# Nanobody variants against a bacterial PTS EIIA protein

The target was a bacterial PTS EIIA type-2 domain-containing protein.

Target sequence: MQLSHYMTPESIVVPLKATTKLEVLEELVTELSKRTGIANPKSLLHAIEEREACSSTFLPMGVAVPHARVPEVSDITMIAGIAPEGIMDAGDPSSLTAHVFCLFFSSTEEKEFGKHLKLLARIAAVFSDPDFVAKISHMTKPDQIFSAIQKRERQIEKE

Starting nanobody, numbered sequentially along the chain: QVQLQESGGGLVQPGGSLRLSCAASGSTFSIALMGWYRQAPGKQRELVAAILNTGAADYADSVKGRFTISRDNAKNTVYLQMNSLKPEDTAVYYCTAIDASSVEQYWGQGTQVTVSS

Folding the sequences together gives this model.
């Protein structure tokens, strides 16, 4: 599995206009819904918000992985966003900041949950290097960001 | 190769608690995710909880608020604290781990948890 399999340059929002966590989730879900044609982005946003309220998906290295299992998708459906100034998880005790957001929905079918977990593990590995996160955060072109992610994945596979 | 060994299962009364442990050994340096699945007799294996090496955790809806997953990265060990146990929690609990670079998934042999009066 490769993270870049679920992405294209068109699925990267750079820069995010949002300045708060809730605004980021709304911006990304709205854009994902437009791009995929899924009706009712409010249902998707509700699912992400409920999942995030249970436990934050902000990670120490400056990436967040907001995600939920929903019946509206049959396979992993992803969008990414870049916040150069960072977005703080103000409601969480950790108060972590994220510059890269990998937002995804996965199927509610039990056989598809293996892909969900493998994707989480891959995202954590790709963005485990704070220097890489910082580099991505200063890029302004979706194509450049996508290529950097592909290169990072090739490096991980060799290690 | 990664080997997973579960412990801490047993018989407990409804409303009771158990703590499961799973230690990973072998080539463990790139294990990004550890977790627990369970399988009741005649049912399919289902996710219980999973945790990234960063501490971010996912739970099945049926266990939220009752079960807590935690991880000791130095010992390559994952724990499942199970509180307010119900008869429907009766299952074989399997430890799993996912290697970040290959995304290979490893499984333990399982530990029985029985919730019965």
């Amino acid at each position: 599995m490769q993270l870049s399999h679920y992405m294209t340059p068109e699925s990267i929002v750079v820069p995010l206009k949002a300045t708060t966590k809730l605004e980021v989730l709304e911006e990304l879900v709205t854009e994902l819904s437009k791009r995929t044609g899924i009706a009712n982005p409010k249902s998707l946003l509700h699912a992400i918000e409920e999942r995030e309220a249970c436990s934050s998906t902000f990670l120490p290295m400056g990436v967040a992985v907001p995600h939920a299992r929903v019946p509206e998708v049959s396979d992993i459906t992803m969008i990414a966003g870049i916040a150069p100034e960072g977005i703080m998880d103000a409601g969480d005790p950790s108060s972590l900041t994220a510059h890269v957001f990998c937002l995804f929905f996965s199927s509610t079918e039990e056989k598809e949950f293996g892909k969900h977990l493998k994707l989480l593990a891959r995202i954590a590995a790709v963005f485990s290097d704070p220097d890489f996160v910082a580099k991505i955060s200063h890029m302004t072109k979706p194509d450049q960001i996508f290529s950097a992610i592909q290169k990072r994945e090739r490096q991980i596979e060799k290690e | 190769q990664v080997q997973l060994q579960e412990s801490g299962g047993g018989l407990v009364q409804p409303g009771g608690s158990l703590r499961l442990s799973c230690a990973a050994s072998g080539s463990t340096f790139s294990i990004a995710l550890m977790g627990w699945y369970r399988q009741a007799p005649g049912k399919q294996r289902e996710l219980v909880a999973a945790i990234l090496n960063t501490g971010a955790a996912d739970y099945a809806d049926s266990v939220k608020g009752r079960f807590t997953i935690s991880r000791d990265n130095a010992k390559n060990t994952v724990y499942l604290q199970m509180n307010s146990l119900k008869p429907e929690d009766t299952a074989v609990y399997y430890c799993t781990a996912i290697d970040a670079s290959s995304v290979e998934q490893y499984w333990g042999q399982g530990t029985q948890v029985t919730v019965s009066s």

All structures and binding outcomes here were computed, not measured.

## CDR3 and the ends of the target chain

The first step made two CDR3 replacements, serine 101 to arginine and valine 103 to threonine. Ser101 had touched target Ile156 and made a backbone hydrogen bond to Arg122, while Val103 lay against target Met1 and Lys118. The pair produced far tighter predicted binding and was carried forward. Arg101 and Thr103 added hydrogen bonds to the target backbone at Glu159 and Met1, respectively, and Thr103 also reached Arg122. Either replacement could have explained the gain.

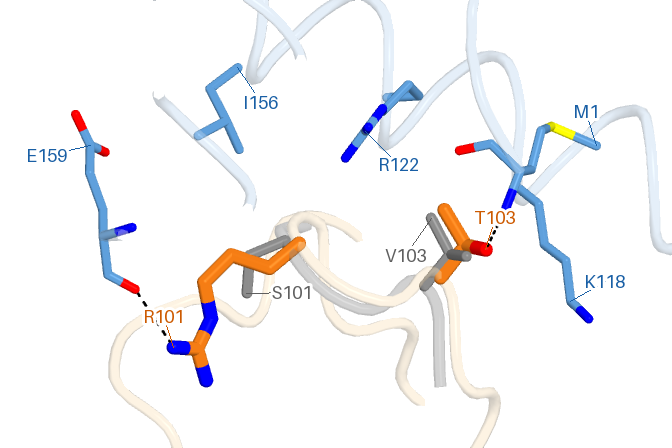
Serine 101 to arginine and valine 103 to threonine, with old side chains gray, new ones orange, and target Met1, Lys118, Arg122, Ile156 and Glu159 blue. These views use one predicted model apiece and draw its polar contacts as dashes; some don't hold up in repeat predictions, and the text doesn't count them.

## The helix at target Leu117 and nearby polar residues

Next came leucine 52 to isoleucine in CDR2 and isoleucine 98 to tyrosine in CDR3. Leu52 had contacted target Leu59, Leu120 and Ala124, and Ile98 the helical residues Leu117, Lys118 and Ala121. Predicted binding was impaired, and neither was kept. The binder shifted, Ile52 only grazed the helix, and Tyr98 traded Leu117 and Ala121 for a hydrogen bond to the target's Met1 backbone. Poorer hydrophobic packing was probably responsible.

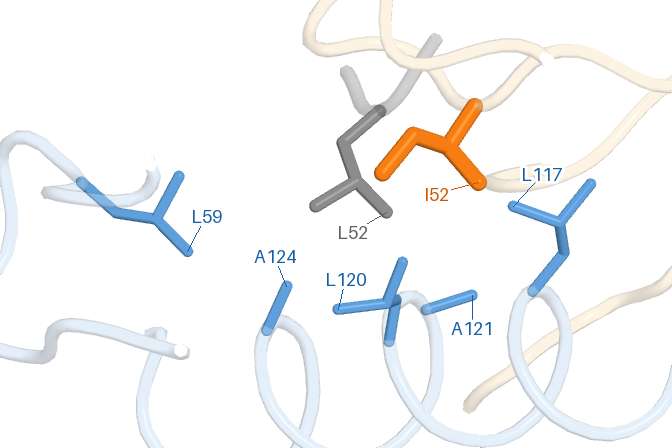
Leucine 52 to isoleucine, near target Leu59, Leu120 and Ala124.

Aspartate 58 to tryptophan replaced a CDR2 residue that formed a salt bridge with target Arg51 and hydrogen bonds with His67 and His116. The modelled interaction was undermined, so Asp58 stayed. Trp58 rested against Arg51 and His67 without those bonds, suggesting that bulk could not fully substitute for a carboxylate.

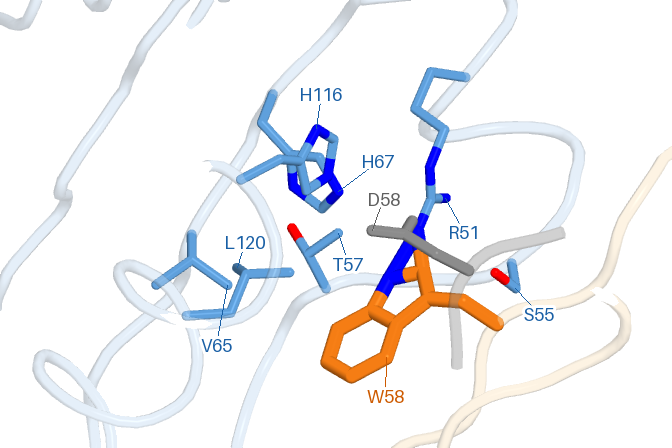
Aspartate 58 to tryptophan, near target Arg51, His67 and His116.

In CDR1, leucine 33 to phenylalanine enlarged a side chain resting on target Leu117. Compared with the best design so far, it produced far looser predicted binding and was dropped. Phe33 additionally reached target Ala121, but binder Leu52 lost Leu120 and Ala124, and binder Lys64 lost Cys54. The ring may have wedged the surfaces apart.

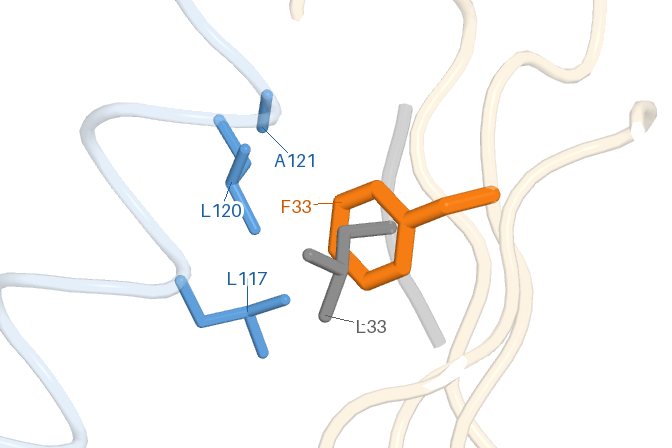
Leucine 33 to phenylalanine, beside target Leu117, Leu120 and Ala121.

The next step combined aspartate 58 to serine with arginine 101 to asparagine. Asp58 had engaged target Arg51, His67 and His116, while Arg101 met Arg122, Ile156 and Glu159. Predicted binding was severely impaired, and both were discarded. No reliable binding arrangement emerged, so contacts could not show which replacement mattered.

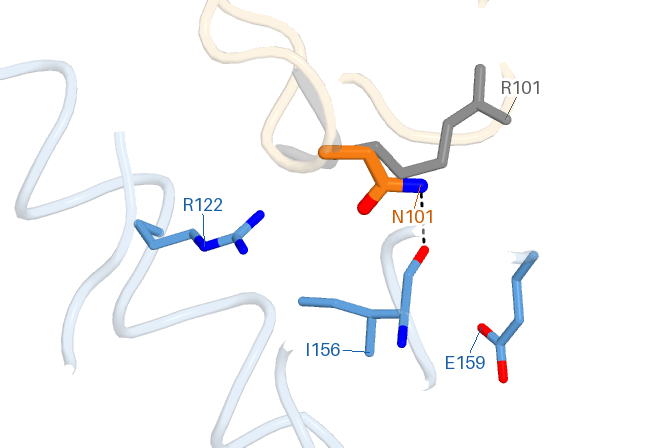
Arginine 101 to asparagine, with target Arg122, Ile156 and Glu159.

## The rim and the loop at target Leu59

Glutamine 105 to leucine altered a CDR3 residue that only brushed target Lys118. The computed interaction was greatly undermined, and Gln105 remained. Leu105 found no consistent partner, binder Ala100 lost its backbone hydrogen bond to target Arg122, and binder Glu46 left Glu110. CDR3 may have changed shape, but direct contacts did not explain so large an effect.

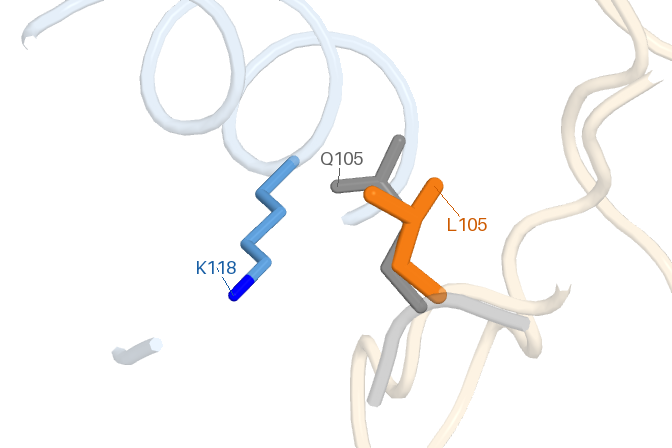
Glutamine 105 to leucine, near target Lys118.

Alanine 57 to leucine changed a CDR2 residue whose backbone hydrogen-bonded to target Arg51 and Ser55. It produced looser predicted binding than the best design so far and was set aside. Those bonds survived, but binder Leu52 lost target Leu120, among other shifts. The added bulk perhaps disturbed nearby packing.

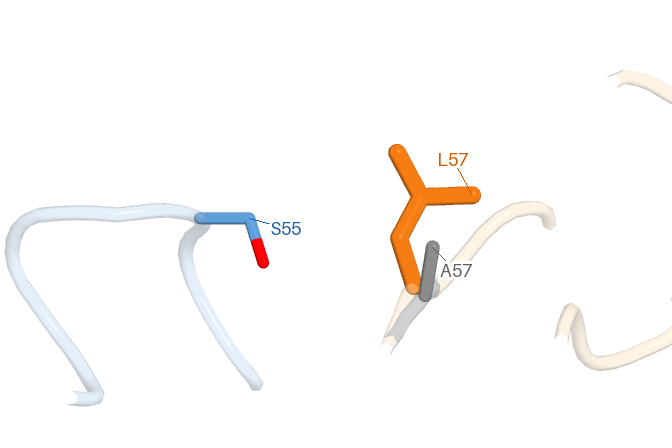
Alanine 57 to leucine, beside target Ser55.

Also in CDR2, threonine 54 to valine replaced a residue lying against target Leu59, Pro60 and Met61. Predicted binding improved, and Val54 was carried forward. It retained Leu59 and Met61, though not Pro60. Valine has a methyl where threonine has a hydroxyl, which probably suited this nonpolar loop better.

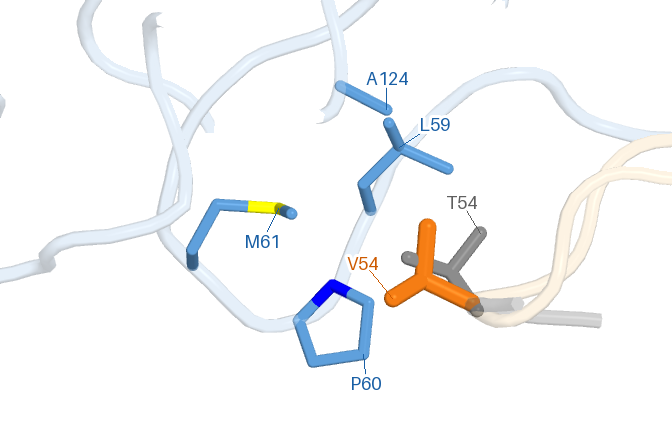
Threonine 54 to valine, with target Leu59, Pro60 and Met61.

## Target Arg51 and the helix face

Aspartate 58 to asparagine removed the charge facing target Arg51, His67 and His116 while nearly preserving shape. The modelled interaction was greatly undermined, so Asp58 was retained. Asn58 hydrogen-bonded to Arg51 and His67 but lacked the salt bridge and the His116 bond. Such a close substitution pointed to the charge itself as important.

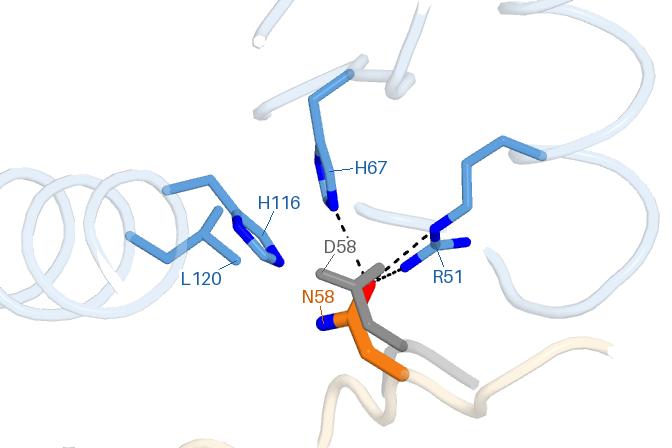
Aspartate 58 to asparagine, among target Arg51, His67 and His116.

Leucine 33 to lysine changed the CDR1 contact with target Leu117. It produced far looser predicted binding than the best design so far and was not kept. The binder could not be placed with confidence. Burying a charge against a nonpolar helix face was a plausible cost.

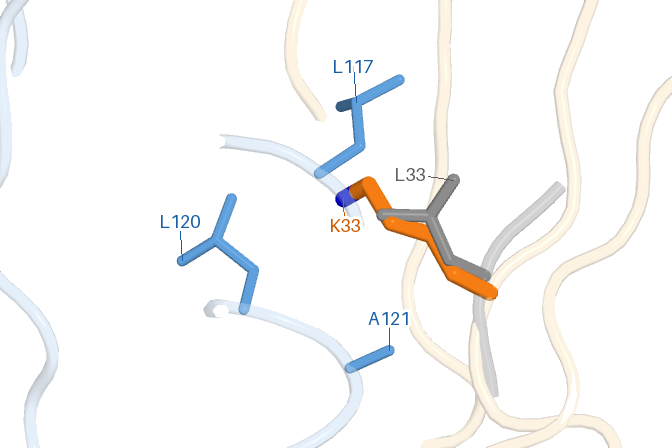
Leucine 33 to lysine, with target Leu117, Leu120 and Ala121.

Isoleucine 98 to lysine replaced the CDR3 side chain spanning target Leu117, Lys118 and Ala121. Predicted binding was severely impaired, and Ile98 stayed. Lys98 touched only Ala121, while binder Arg101 and Thr103 lost hydrogen bonds to the target. Like tyrosine, lysine seemed a poor match for this surface, and target Lys118 may also have repelled it.

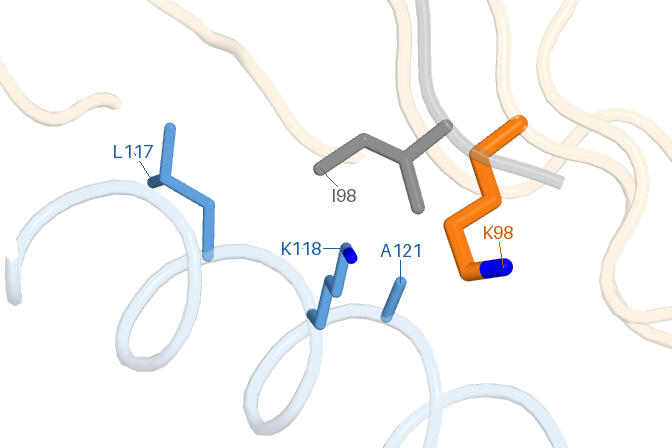
Isoleucine 98 to lysine, beside target Leu117, Lys118 and Ala121.

## CDR3 at target Arg122 and the CDR2 contacts

Aspartate 58 to serine was then paired with arginine 101 to lysine. Asp58 had bonded to target Arg51, His67 and His116, and Arg101 to Arg122, Ile156 and Glu159, here including a salt bridge with Glu159. The computed interaction was greatly undermined, and the pair was dropped. Ser58 hydrogen-bonded only to Arg51, while Lys101 still met Arg122 and Glu159 without the salt bridge. The earlier asparagine result at 58 made losing Asp58 the likelier cause, although this step did not isolate it.

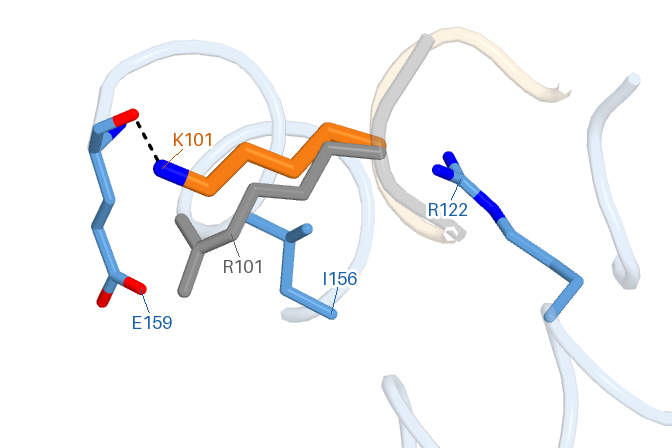
Arginine 101 to lysine, near target Arg122, Ile156 and Glu159.

Arginine 101 to serine, made alone, restored the starting residue where arginine had met target Arg122, Ile156 and Glu159. Predicted binding was roughly equivalent, and the best design so far kept Arg101. Ser101 lost Glu159 but still touched Ile156 and made the backbone bond to Arg122. This suggested that Thr103 had supplied most of the first step's gain.

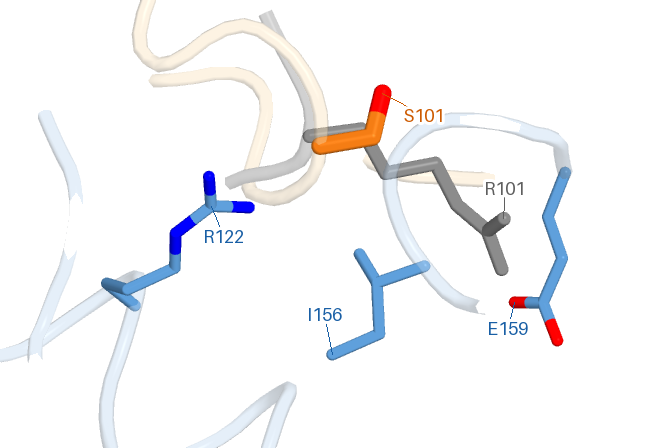
Arginine 101 to serine, near target Arg122, Ile156 and Glu159.

Alanine 100 to glycine trimmed a CDR3 residue whose backbone hydrogen-bonded to target Arg122. The modelled interaction was strengthened, and Gly100 was carried forward. It only skimmed target Ala121, Arg122 and Ala125, but the binder's framework Tyr37 gained a hydrogen bond to the backbone of target Glu112. Local contacts did not explain the gain, though glycine's flexibility may have let the binder settle differently.

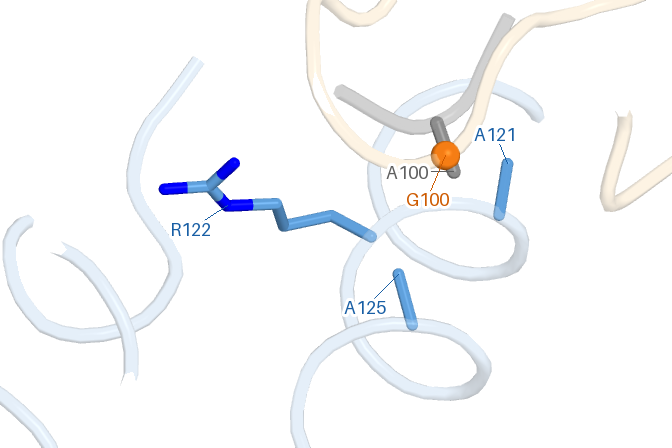
Alanine 100 to glycine, with target Ala121, Arg122 and Ala125.

Alanine 56 to tyrosine enlarged a CDR2 residue in light contact with target Ser55, Ser56, Thr57 and Leu59. Predicted binding was impaired, so Ala56 remained. Tyr56 hydrogen-bonded to target Arg51 and pressed against the loop and His67, but binder Ala57 and Tyr37 lost their hydrogen bonds to the target. The new contacts apparently did not repay those losses.

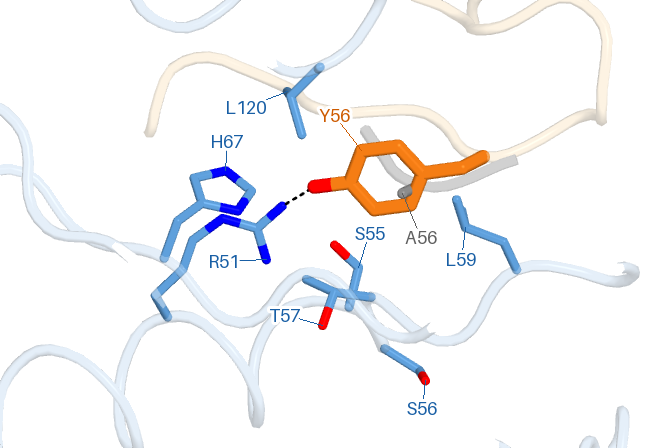
Alanine 56 to tyrosine, among target Arg51, Ser56, Thr57, Leu59 and His67.

## The whole interface

The best design overall carried Val54, Gly100, Arg101 and Thr103. Its interface was modelled confidently, and its predicted binding was far better than the starting nanobody's.

Final sequence: QVQLQESGGGLVQPGGSLRLSCAASGSTFSIALMGWYRQAPGKQRELVAAILNVGAADYADSVKGRFTISRDNAKNTVYLQMNSLKPEDTAVYYCTAIDGRSTEQYWGQGTQVTVSS

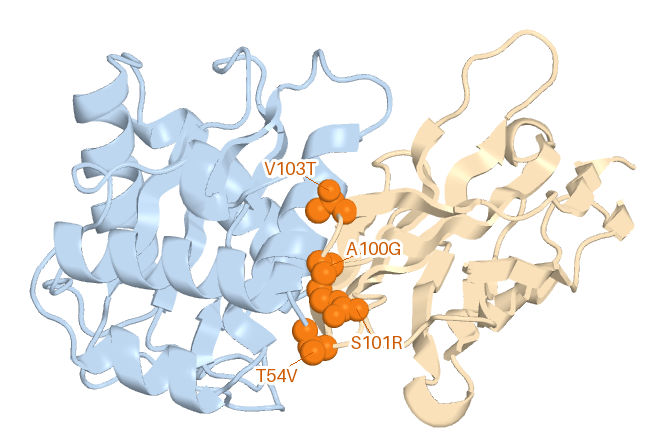
The final complex, with the target pale blue, the binder pale orange and side chains that differ from the start as orange spheres.

The predictions favored a binder that covered the target helix around Leu117 with aliphatic side chains, notably Leu33, Leu52 and Ile98, supported by framework Tyr37 and Leu47. They favored a negative charge at binder position 58, facing target Arg51, His67 and His116, and a small nonpolar residue at 54, against target Leu59 and Met61. In CDR3, they preferred glycine at 100, glutamine over leucine at 105 and probably a small hydrogen-bonding threonine at 103, while 101 accepted arginine or serine.

They disfavored neutralizing binder Asp58, placing lysine at 33 or 98, and adding bulk at 33, 56 or 57, where larger side chains came with lost contacts elsewhere.